# Substitutions in a minibinder against a bacterial restriction endonuclease

The target was a bacterial restriction endonuclease.

Target sequence: MTDAMLPFSRPTLEDVLADMKARYDADPVAAVRSQGFIKMLHKYVADGLRDRLTDDARRQGIQVKEEVRVFGSHKPKDVDVAVVHPDNGVLLSVGVRSQMASVGNNVLEYYQGIIGECISLQDRFPMAVYGYVYLHPLISRKWGKVAGERVAREERPDHARYARMYAAVTGRDGKGYKDLRGIYDQFAYLVVDFDQVPLPGIRDDVVQQGVPLEKADLRIETFVDRLVDTFVDRNIWLDVFRPKD

Starting binder sequence: SDEEILKSEPAREMIRILIEKGVIYYDPETGRIRLSPSTTREEIKEIFKEFKKEHKEKDISSSDRRALNILYFLLQFGGDVFETPDGRELLRAR

Co-folded model of the target and the binder:
Amino acid sequence: MTDAMLPFSRPTLEDVLADMKARYDADPVAAVRSQGFIKMLHKYVADGLRDRLTDDARRQGIQVKEEVRVFGSHKPKDVDVAVVHPDNGVLLSVGVRSQMASVGNNVLEYYQGIIGECISLQDRFPMAVYGYVYLHPLISRKWGKVAGERVAREERPDHARYARMYAAVTGRDGKGYKDLRGIYDQFAYLVVDFDQVPLPGIRDDVVQQGVPLEKADLRIETFVDRLVDTFVDRNIWLDVFRPKD
Amino acid sequence: SDEEILKSEPAREMIRILIEKGVIYYDPETGRIRLSPSTTREEIKEIFKEFKKEHKEKDISSSDRRALNILYFLLQFGGDVFETPDGRELLRAR
Repeated sequence: MTDAMLPFSRPTLEDVLADMKARYDADPVAAVRSQGFIKMLHKYVADGLRDRLTDDARRQGIQVKEEVRVFGSHKPKDVDVAVVHPDNGVLLSVGVRSQMASVGNNVLEYYQGIIGECISLQDRFPMAVYGYVYLHPLISRKWGKVAGERVAREERPDHARYARMYAAVTGRDGKGYKDLRGIYDQFAYLVVDFDQVPLPGIRDDVVQQGVPLEKADLRIETFVDRLVDTFVDRNIWLDVFRPKD
Repeated sequence: SDEEILKSEPAREMIRILIEKGVIYYDPETGRIRLSPSTTREEIKEIFKEFKKEHKEKDISSSDRRALNILYFLLQFGGDVFETPDGRELLRAR
């Protein structure tokens, strides 16, 4: 079975950012709670991977699935994007998360969470490629009402520190099997300026203050290519993805 | 899985090639195959790529490709040890 029923354009990164801004501007509190807020970001990653599947992979029944339930060693886990072989299970897994409010208060808990997620999946699928996408706003806002008027408390998260934290759990070069636990192959840390007009802007410069590009690439626009390159390099005997054009 | 590797003639042939080139060796005290300390991941990758060029994909089944891919992963990340039921059988078989 193929994904031949794609009559609609795949989202561009601009489409994703515009959708997020529209939802946020309409109702900032409701937007960040909805399934829809990060759903187009899921689709951006998933469709990027789908575009790279070989015809042979599609004929074998290999699929890119979104929001798929998998069973770990202790309990089920929902995976945001997965490349699944019908007989061999998960070949590649991507988590996707955004945090639009209270970034500084909870970042350590969420950081420990993504490490735990990686370990849980690795125990079940040790050969899979693992990626993660994390989105923070440039300016974090907590909305409330004062005298019936909606107002926001603003803060600028310490993106350079968070970039260093995410880079620290990324990259398997030079590591032996025992040292891979909790380490992702590829990571994208997406900082978005939702106040930029006419469209939101990606602030890779802010991320790169913490992790210069020559040290690690955390950019969303290279993320799918980096996942595919990792997969092809690791799985030289499997014909699943086409190398970069 | 050691069983998948040992069932695959192409994977067994790759093991013999790696032993011949001094990339891996059989440790009789443990019964395991180990990675030589001087070997790099790049060297292993090149040997696997040459083997792939010499064996057309139509000559290697889906299960054989999986076996070769498992072996490659173990050498890249498992590093130095995987158990076989009898590493001596691999050295003896021709």

All structures were predicted, and every outcome came from computing the quality of their interfaces, with nothing measured.

## Step 1: S62F+R66Y+N69Q

S62F+R66Y+N69Q, all in the binder's fourth helix, was predicted to bind better and became the running best. Where serine had no steady partner, F62 lay against target Q60, I62, H85 and L238. Y66 traded a hydrogen bond to target N88 for packing against N88, M127 and L238. Q69 replaced a hydrogen bond to target N235 with bonds to the backbone of R234, I236 and W237. This step alone could not apportion the credit.

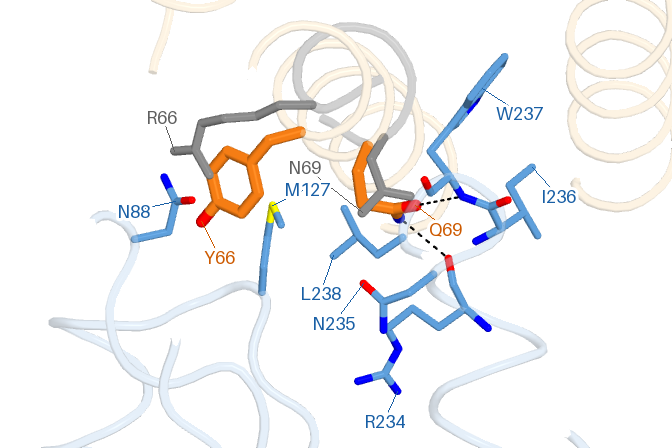
N69Q and R66Y, with old side chains gray and new ones orange, among target N88, M127 and R234 to L238 in blue. The close-ups each come from a single predicted structure, whose polar contacts are dashed; a bond that most other predictions lack is treated as absent in the text.

## Step 2: R65A+Y72L+F77M

R65A+Y72L+F77M left predicted binding about the same and was not kept. A65 lost the salt bridge to target D56, L72 still touched target I236, and M77 retained only packing against target Y177. New contacts from binder K45 and Q76 may have offset the losses.

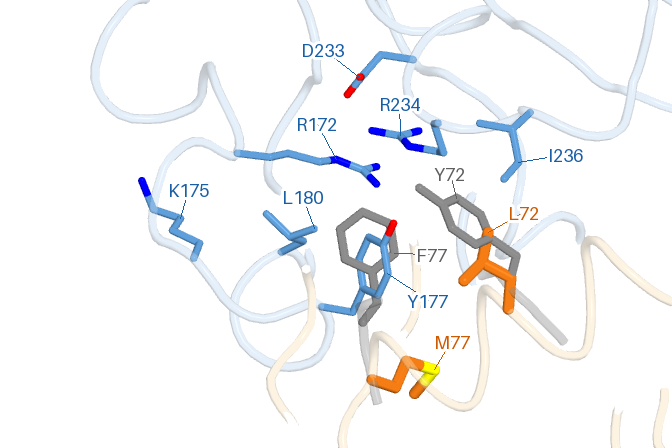
F77M and Y72L near target R172, Y177, L180 and I236.

## Step 3: A93F

A93F was expected to make little difference and was set aside. Neither side chain at this binder loop position engaged the target steadily, so the added ring apparently had nothing to offer the interface.

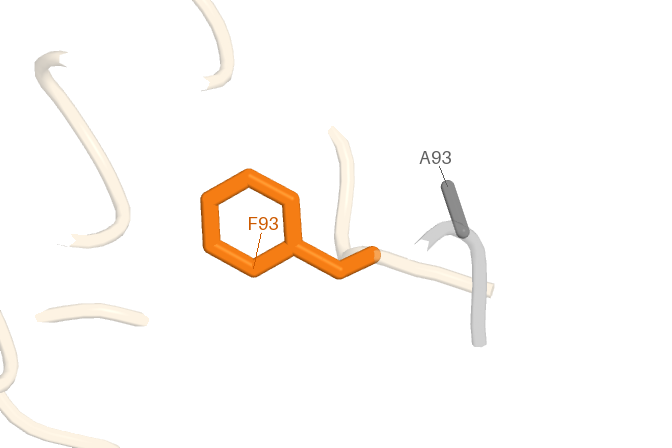
A93F, with the old binder overlaid on the new pose and no target residue nearby.

## Step 4: E4A+Q69Y+F77M

E4A+Q69Y+F77M was expected to hurt greatly and was dropped. Y69 hydrogen-bonded to target M127 and N235 but gave up glutamine's bonds to the R234, I236 and W237 backbone, while binder Y66 lost target M127. Binder E4 had only grazed target N88, and F77M had been tolerated in step 2, so the bulky tyrosine was the likeliest cause.

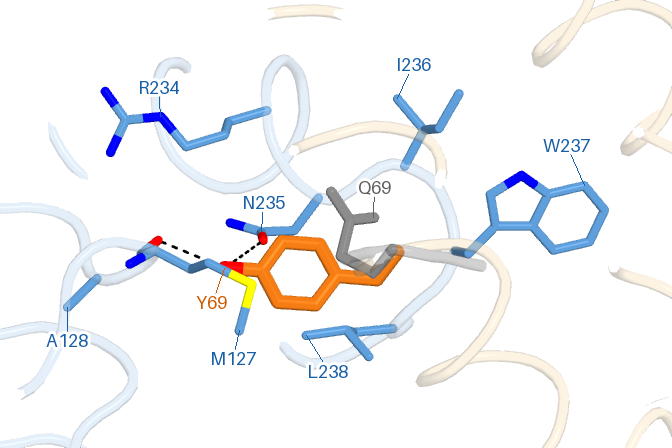
Q69Y beside target M127 and R234 to L238.

## Step 5: K52M+F62Q+Y66F

With K52M+F62Q+Y66F, the design was predicted to bind far worse, and the running best stood. M52, in the third helix, could not supply lysine's hydrogen bond to the target I236 backbone. Q62 left the patch around target H85, and F66 no longer reached target M127. Any of these losses could have contributed.

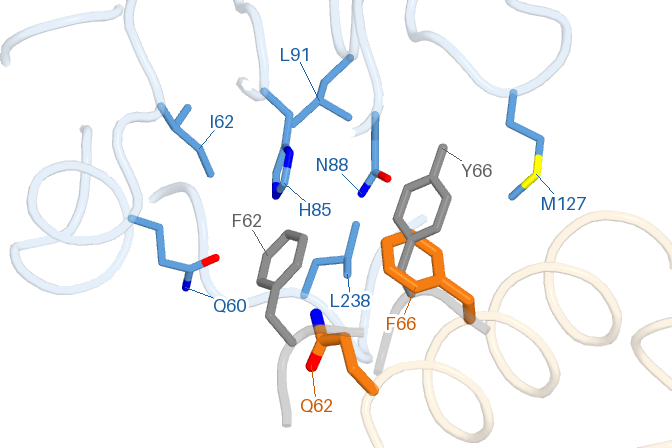
Y66F and F62Q with target Q60, I62, H85, N88, M127 and L238.

## Step 6: K52E+F62M+Y66R

K52E+F62M+Y66R was predicted to bind much worse and was discarded. E52 lost the bond to the target I236 backbone, M62 only brushed the surface phenylalanine had covered, and R66 kept target N88 without M127 or L238. Different replacements had again weakened the same contacts, suggesting that at least one of these positions mattered considerably.

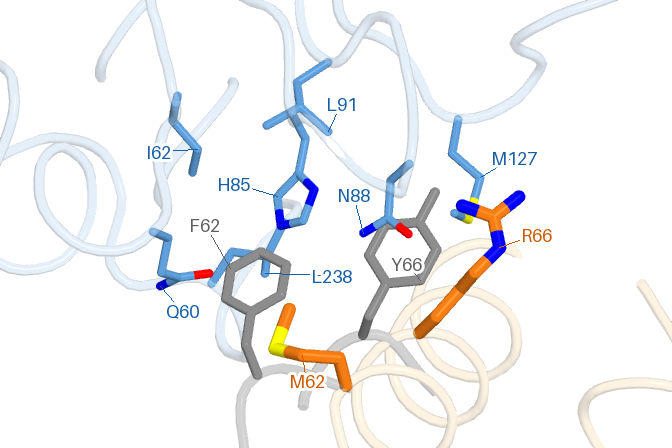
F62M and Y66R facing target Q60, H85, N88, M127 and L238.

## Step 7: F48L+L68A+Y72L

F48L+L68A+Y72L was expected to hurt and was not adopted. L48 and A68 both still touched target W237, but L72 lost target I236, and the salt bridge from binder R65 disappeared. Contacts gained elsewhere did not compensate. Since Y72L had been tolerated in step 2, shrinking several side chains together may have loosened the fit.

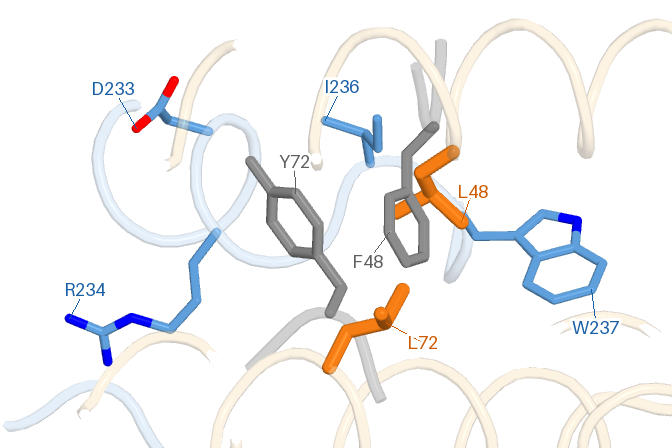
F48L and Y72L around target I236 and W237.

## Step 8: F62M

On its own, F62M was predicted to bind worse, so phenylalanine stayed. Methionine held on to target Q60 but lost I62, H85 and L238, and binder Q69 slipped off target M127. Hydrophobicity alone seemed insufficient here: a broad, rigid ring probably spanned the patch better than a slender, flexible chain.

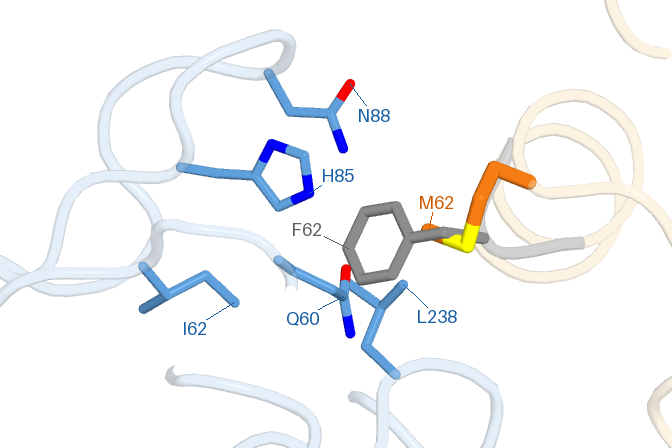
F62M against target Q60, I62, H85 and L238.

## Step 9: R65Y

R65Y was expected to hurt badly and was rejected. Tyrosine gave up the salt bridge to target D56 and lay against target W237 and L238, while binder F62 and Y66 both lost L238. The salt bridge had been dispensable in step 2, so the more plausible explanation was that the new ring displaced its neighbours.

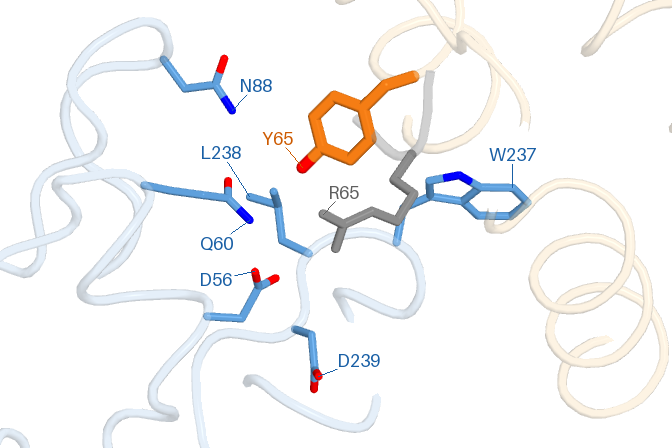
R65Y near target D56, W237 and L238.

## Step 10: Q69N

Q69N, a return to the starting residue, was predicted to bind about as well, and Q69 remained. Asparagine lost the bond to the target R234 backbone but kept those to I236 and W237 and added one to N235. Either amide therefore appeared adequate, implying that the gain in step 1 owed more to the other substitutions.

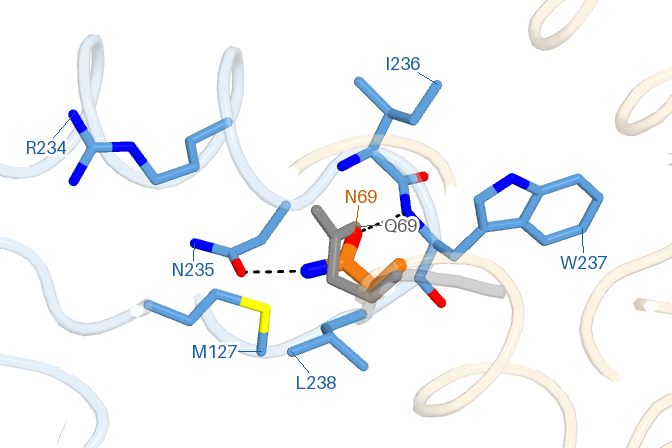
Q69N alongside target M127 and R234 to L238.

## Step 11: F48E

F48E was expected to help and joined the running best. In the binder's third helix, phenylalanine had rested against target W237, whereas glutamate formed a hydrogen bond with it. Tryptophan is largely hydrophobic, but its ring NH can donate a hydrogen bond, and giving that group an acceptor may explain the gain.

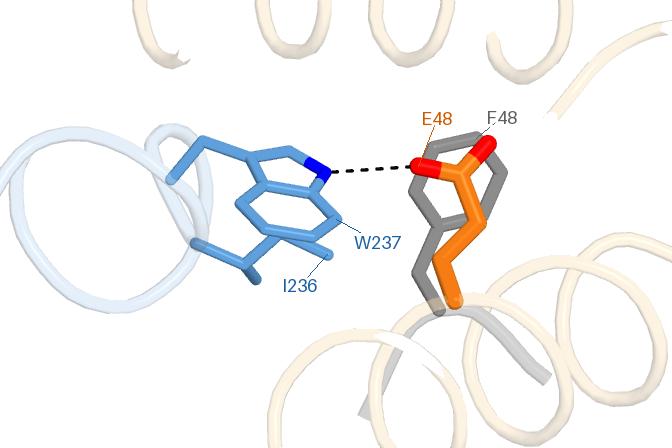
F48E next to target I236 and W237.

## Step 12: S63N

S63N was expected neither to help nor to hurt and was left out. Although it sat next to binder F62, this position made no lasting target contact as either serine or asparagine.

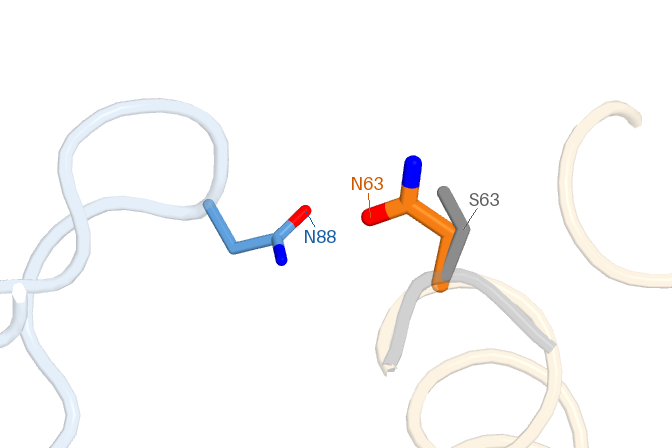
S63N with target N88.

## Step 13: Q69L+F73I+F82L

Q69L+F73I+F82L was predicted to bind far worse and was abandoned. The binder could not be placed reliably, so there were no new contacts to interpret. Leucine could not have made Q69's side-chain hydrogen bonds, and F73 had covered target P126, M127 and Y177. Those changes were likelier causes than replacing F82, a loop residue with no steady target partner.

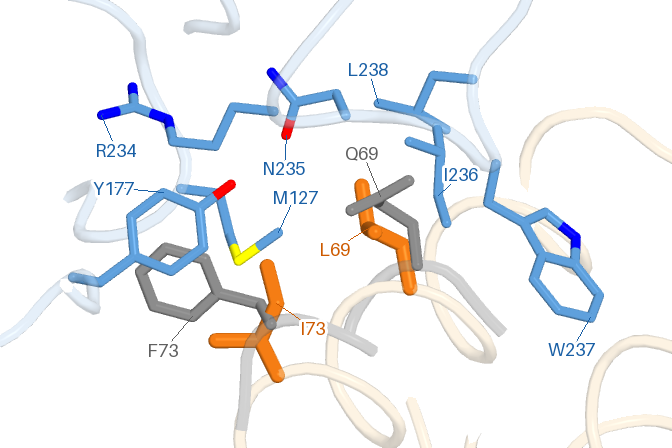
Q69L and F73I with target M127, Y177 and R234 to L238.

## Step 14: M14L+E48K+F51M

M14L+E48K+F51M was expected to hurt severely and was not retained. K48 exchanged the hydrogen bond to target W237 for one to the D233 backbone, L14 lost a faint contact with W237, and M51 stayed against it. The whole binder shifted, with its K45 losing the salt bridge to target D233 and its K52 losing target I236 and W237. The charge reversal was a reasonable suspect, though it was never tested alone.

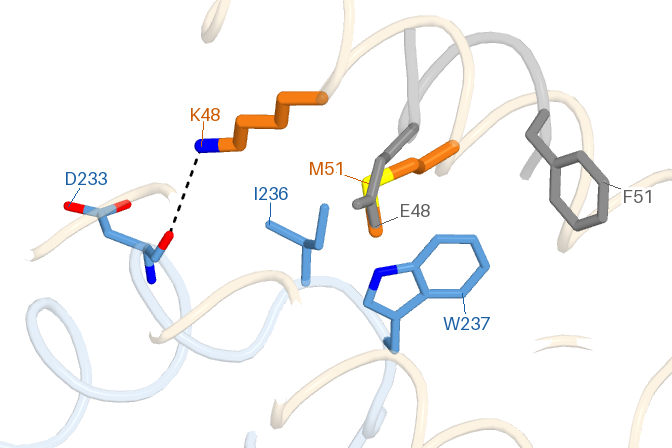
E48K and F51M beside target D233, I236 and W237.

## Step 15: E4N+F62T+R65W

The E4N+F62T+R65W design was predicted to bind much worse, leaving the running best unchanged. No trustworthy arrangement of the complex emerged. Earlier steps suggested possible reasons: threonine removed the ring at binder position 62, as in step 8, and tryptophan introduced one at 65, as in step 9.

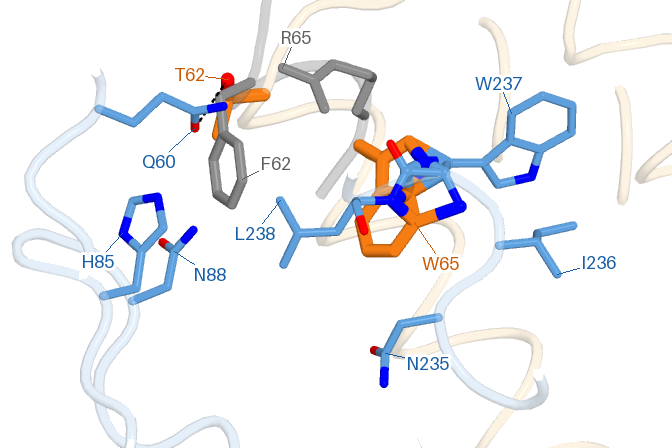
F62T and R65W near target Q60, H85, W237 and L238.

## Step 16: R16E

Predicted binding hardly moved with R16E, which was not carried forward. This second-helix position had no steady target contact before or after, which probably explained why even a charge reversal was tolerated.

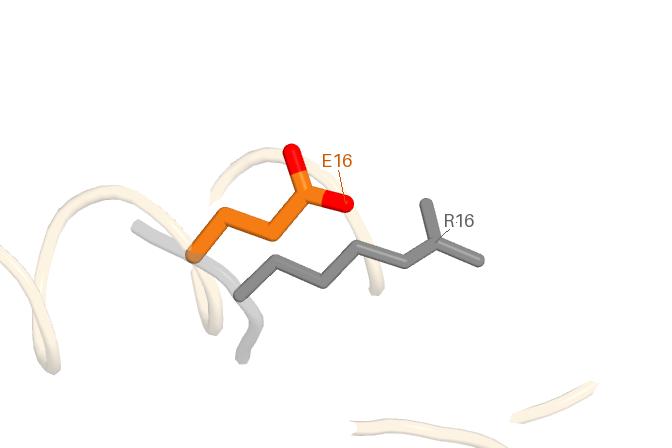
R16E, with no target residue close enough to draw.

## Step 17: K49L+F51I+R65A

K49L+F51I+R65A was predicted to bind better and became the running best. L49 settled against target I236, where lysine had made no steady contact. I51 withdrew from target W237, and A65 only skimmed it and lost the salt bridge to target D56. Meanwhile binder M14 packed against W237, and binder K45 added a hydrogen bond to the target D233 backbone. The new hydrophobic pairing was an appealing explanation, but no variant isolated it.

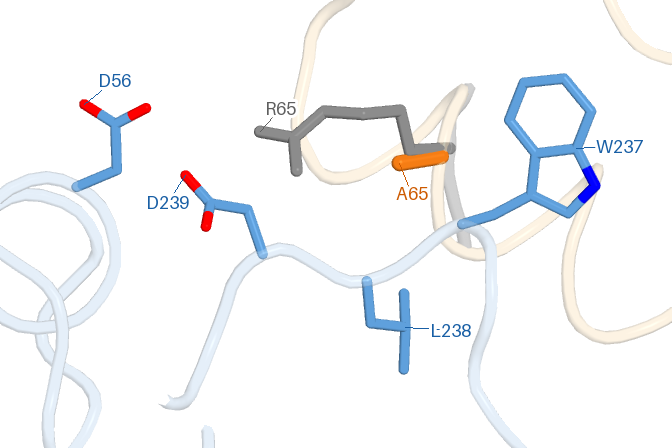
R65A with target D56, W237, L238 and D239.

## Step 18: S1G

S1G was expected to leave binding essentially unchanged and was not kept. The binder's first residue made no steady target contact in either form. Binder F73 picked up target Y177, without evident benefit.

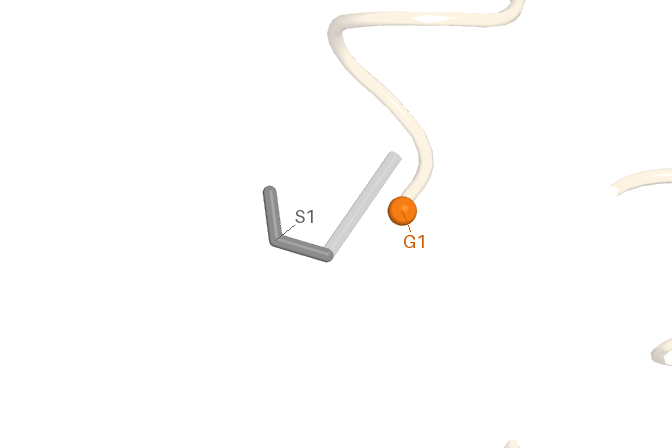
S1G, with no target residue in range.

## The final design

The best design came from step 17 and was predicted to bind far better than the start, with a confidently modelled interface. It carried F48E+K49L+F51I+S62F+R65A+R66Y+N69Q.

Final binder sequence: SDEEILKSEPAREMIRILIEKGVIYYDPETGRIRLSPSTTREEIKEIELEIKKEHKEKDISFSDAYALQILYFLLQFGGDVFETPDGRELLRAR

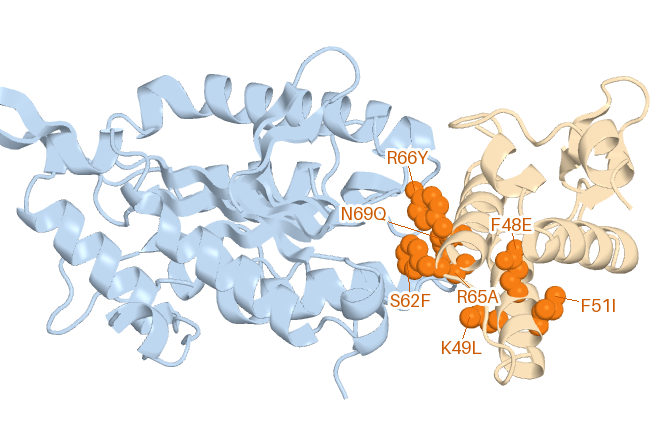
The final complex, with the target pale blue, the binder pale orange and side chains that differ from the start as orange spheres.

## What this target wants from a binder

The predictions favored a binder whose third and fourth helices gripped target D233 to L238 and the neighbouring surface around H85 and M127. On the fourth helix, they preferred phenylalanine at 62 and an amide, glutamine or asparagine, at 69 to bond with the target backbone. Binder Y66 and F73 packed against target M127, although neither was tested alone.

On the third helix, the predictions favored glutamate at 48 as a hydrogen-bond partner for target W237. The best model also paired binder L49 with target I236, binder K45 with target D233, and binder K52 with the I236 backbone.

The predictions disfavored losing the ring at binder position 62 or adding one at 65, where alanine sufficed. On weaker evidence from combined substitutions, they also argued against tyrosine or leucine at 69, lysine at 48, replacing K52, and shrinking several of the side chains around target I236 and W237 at once.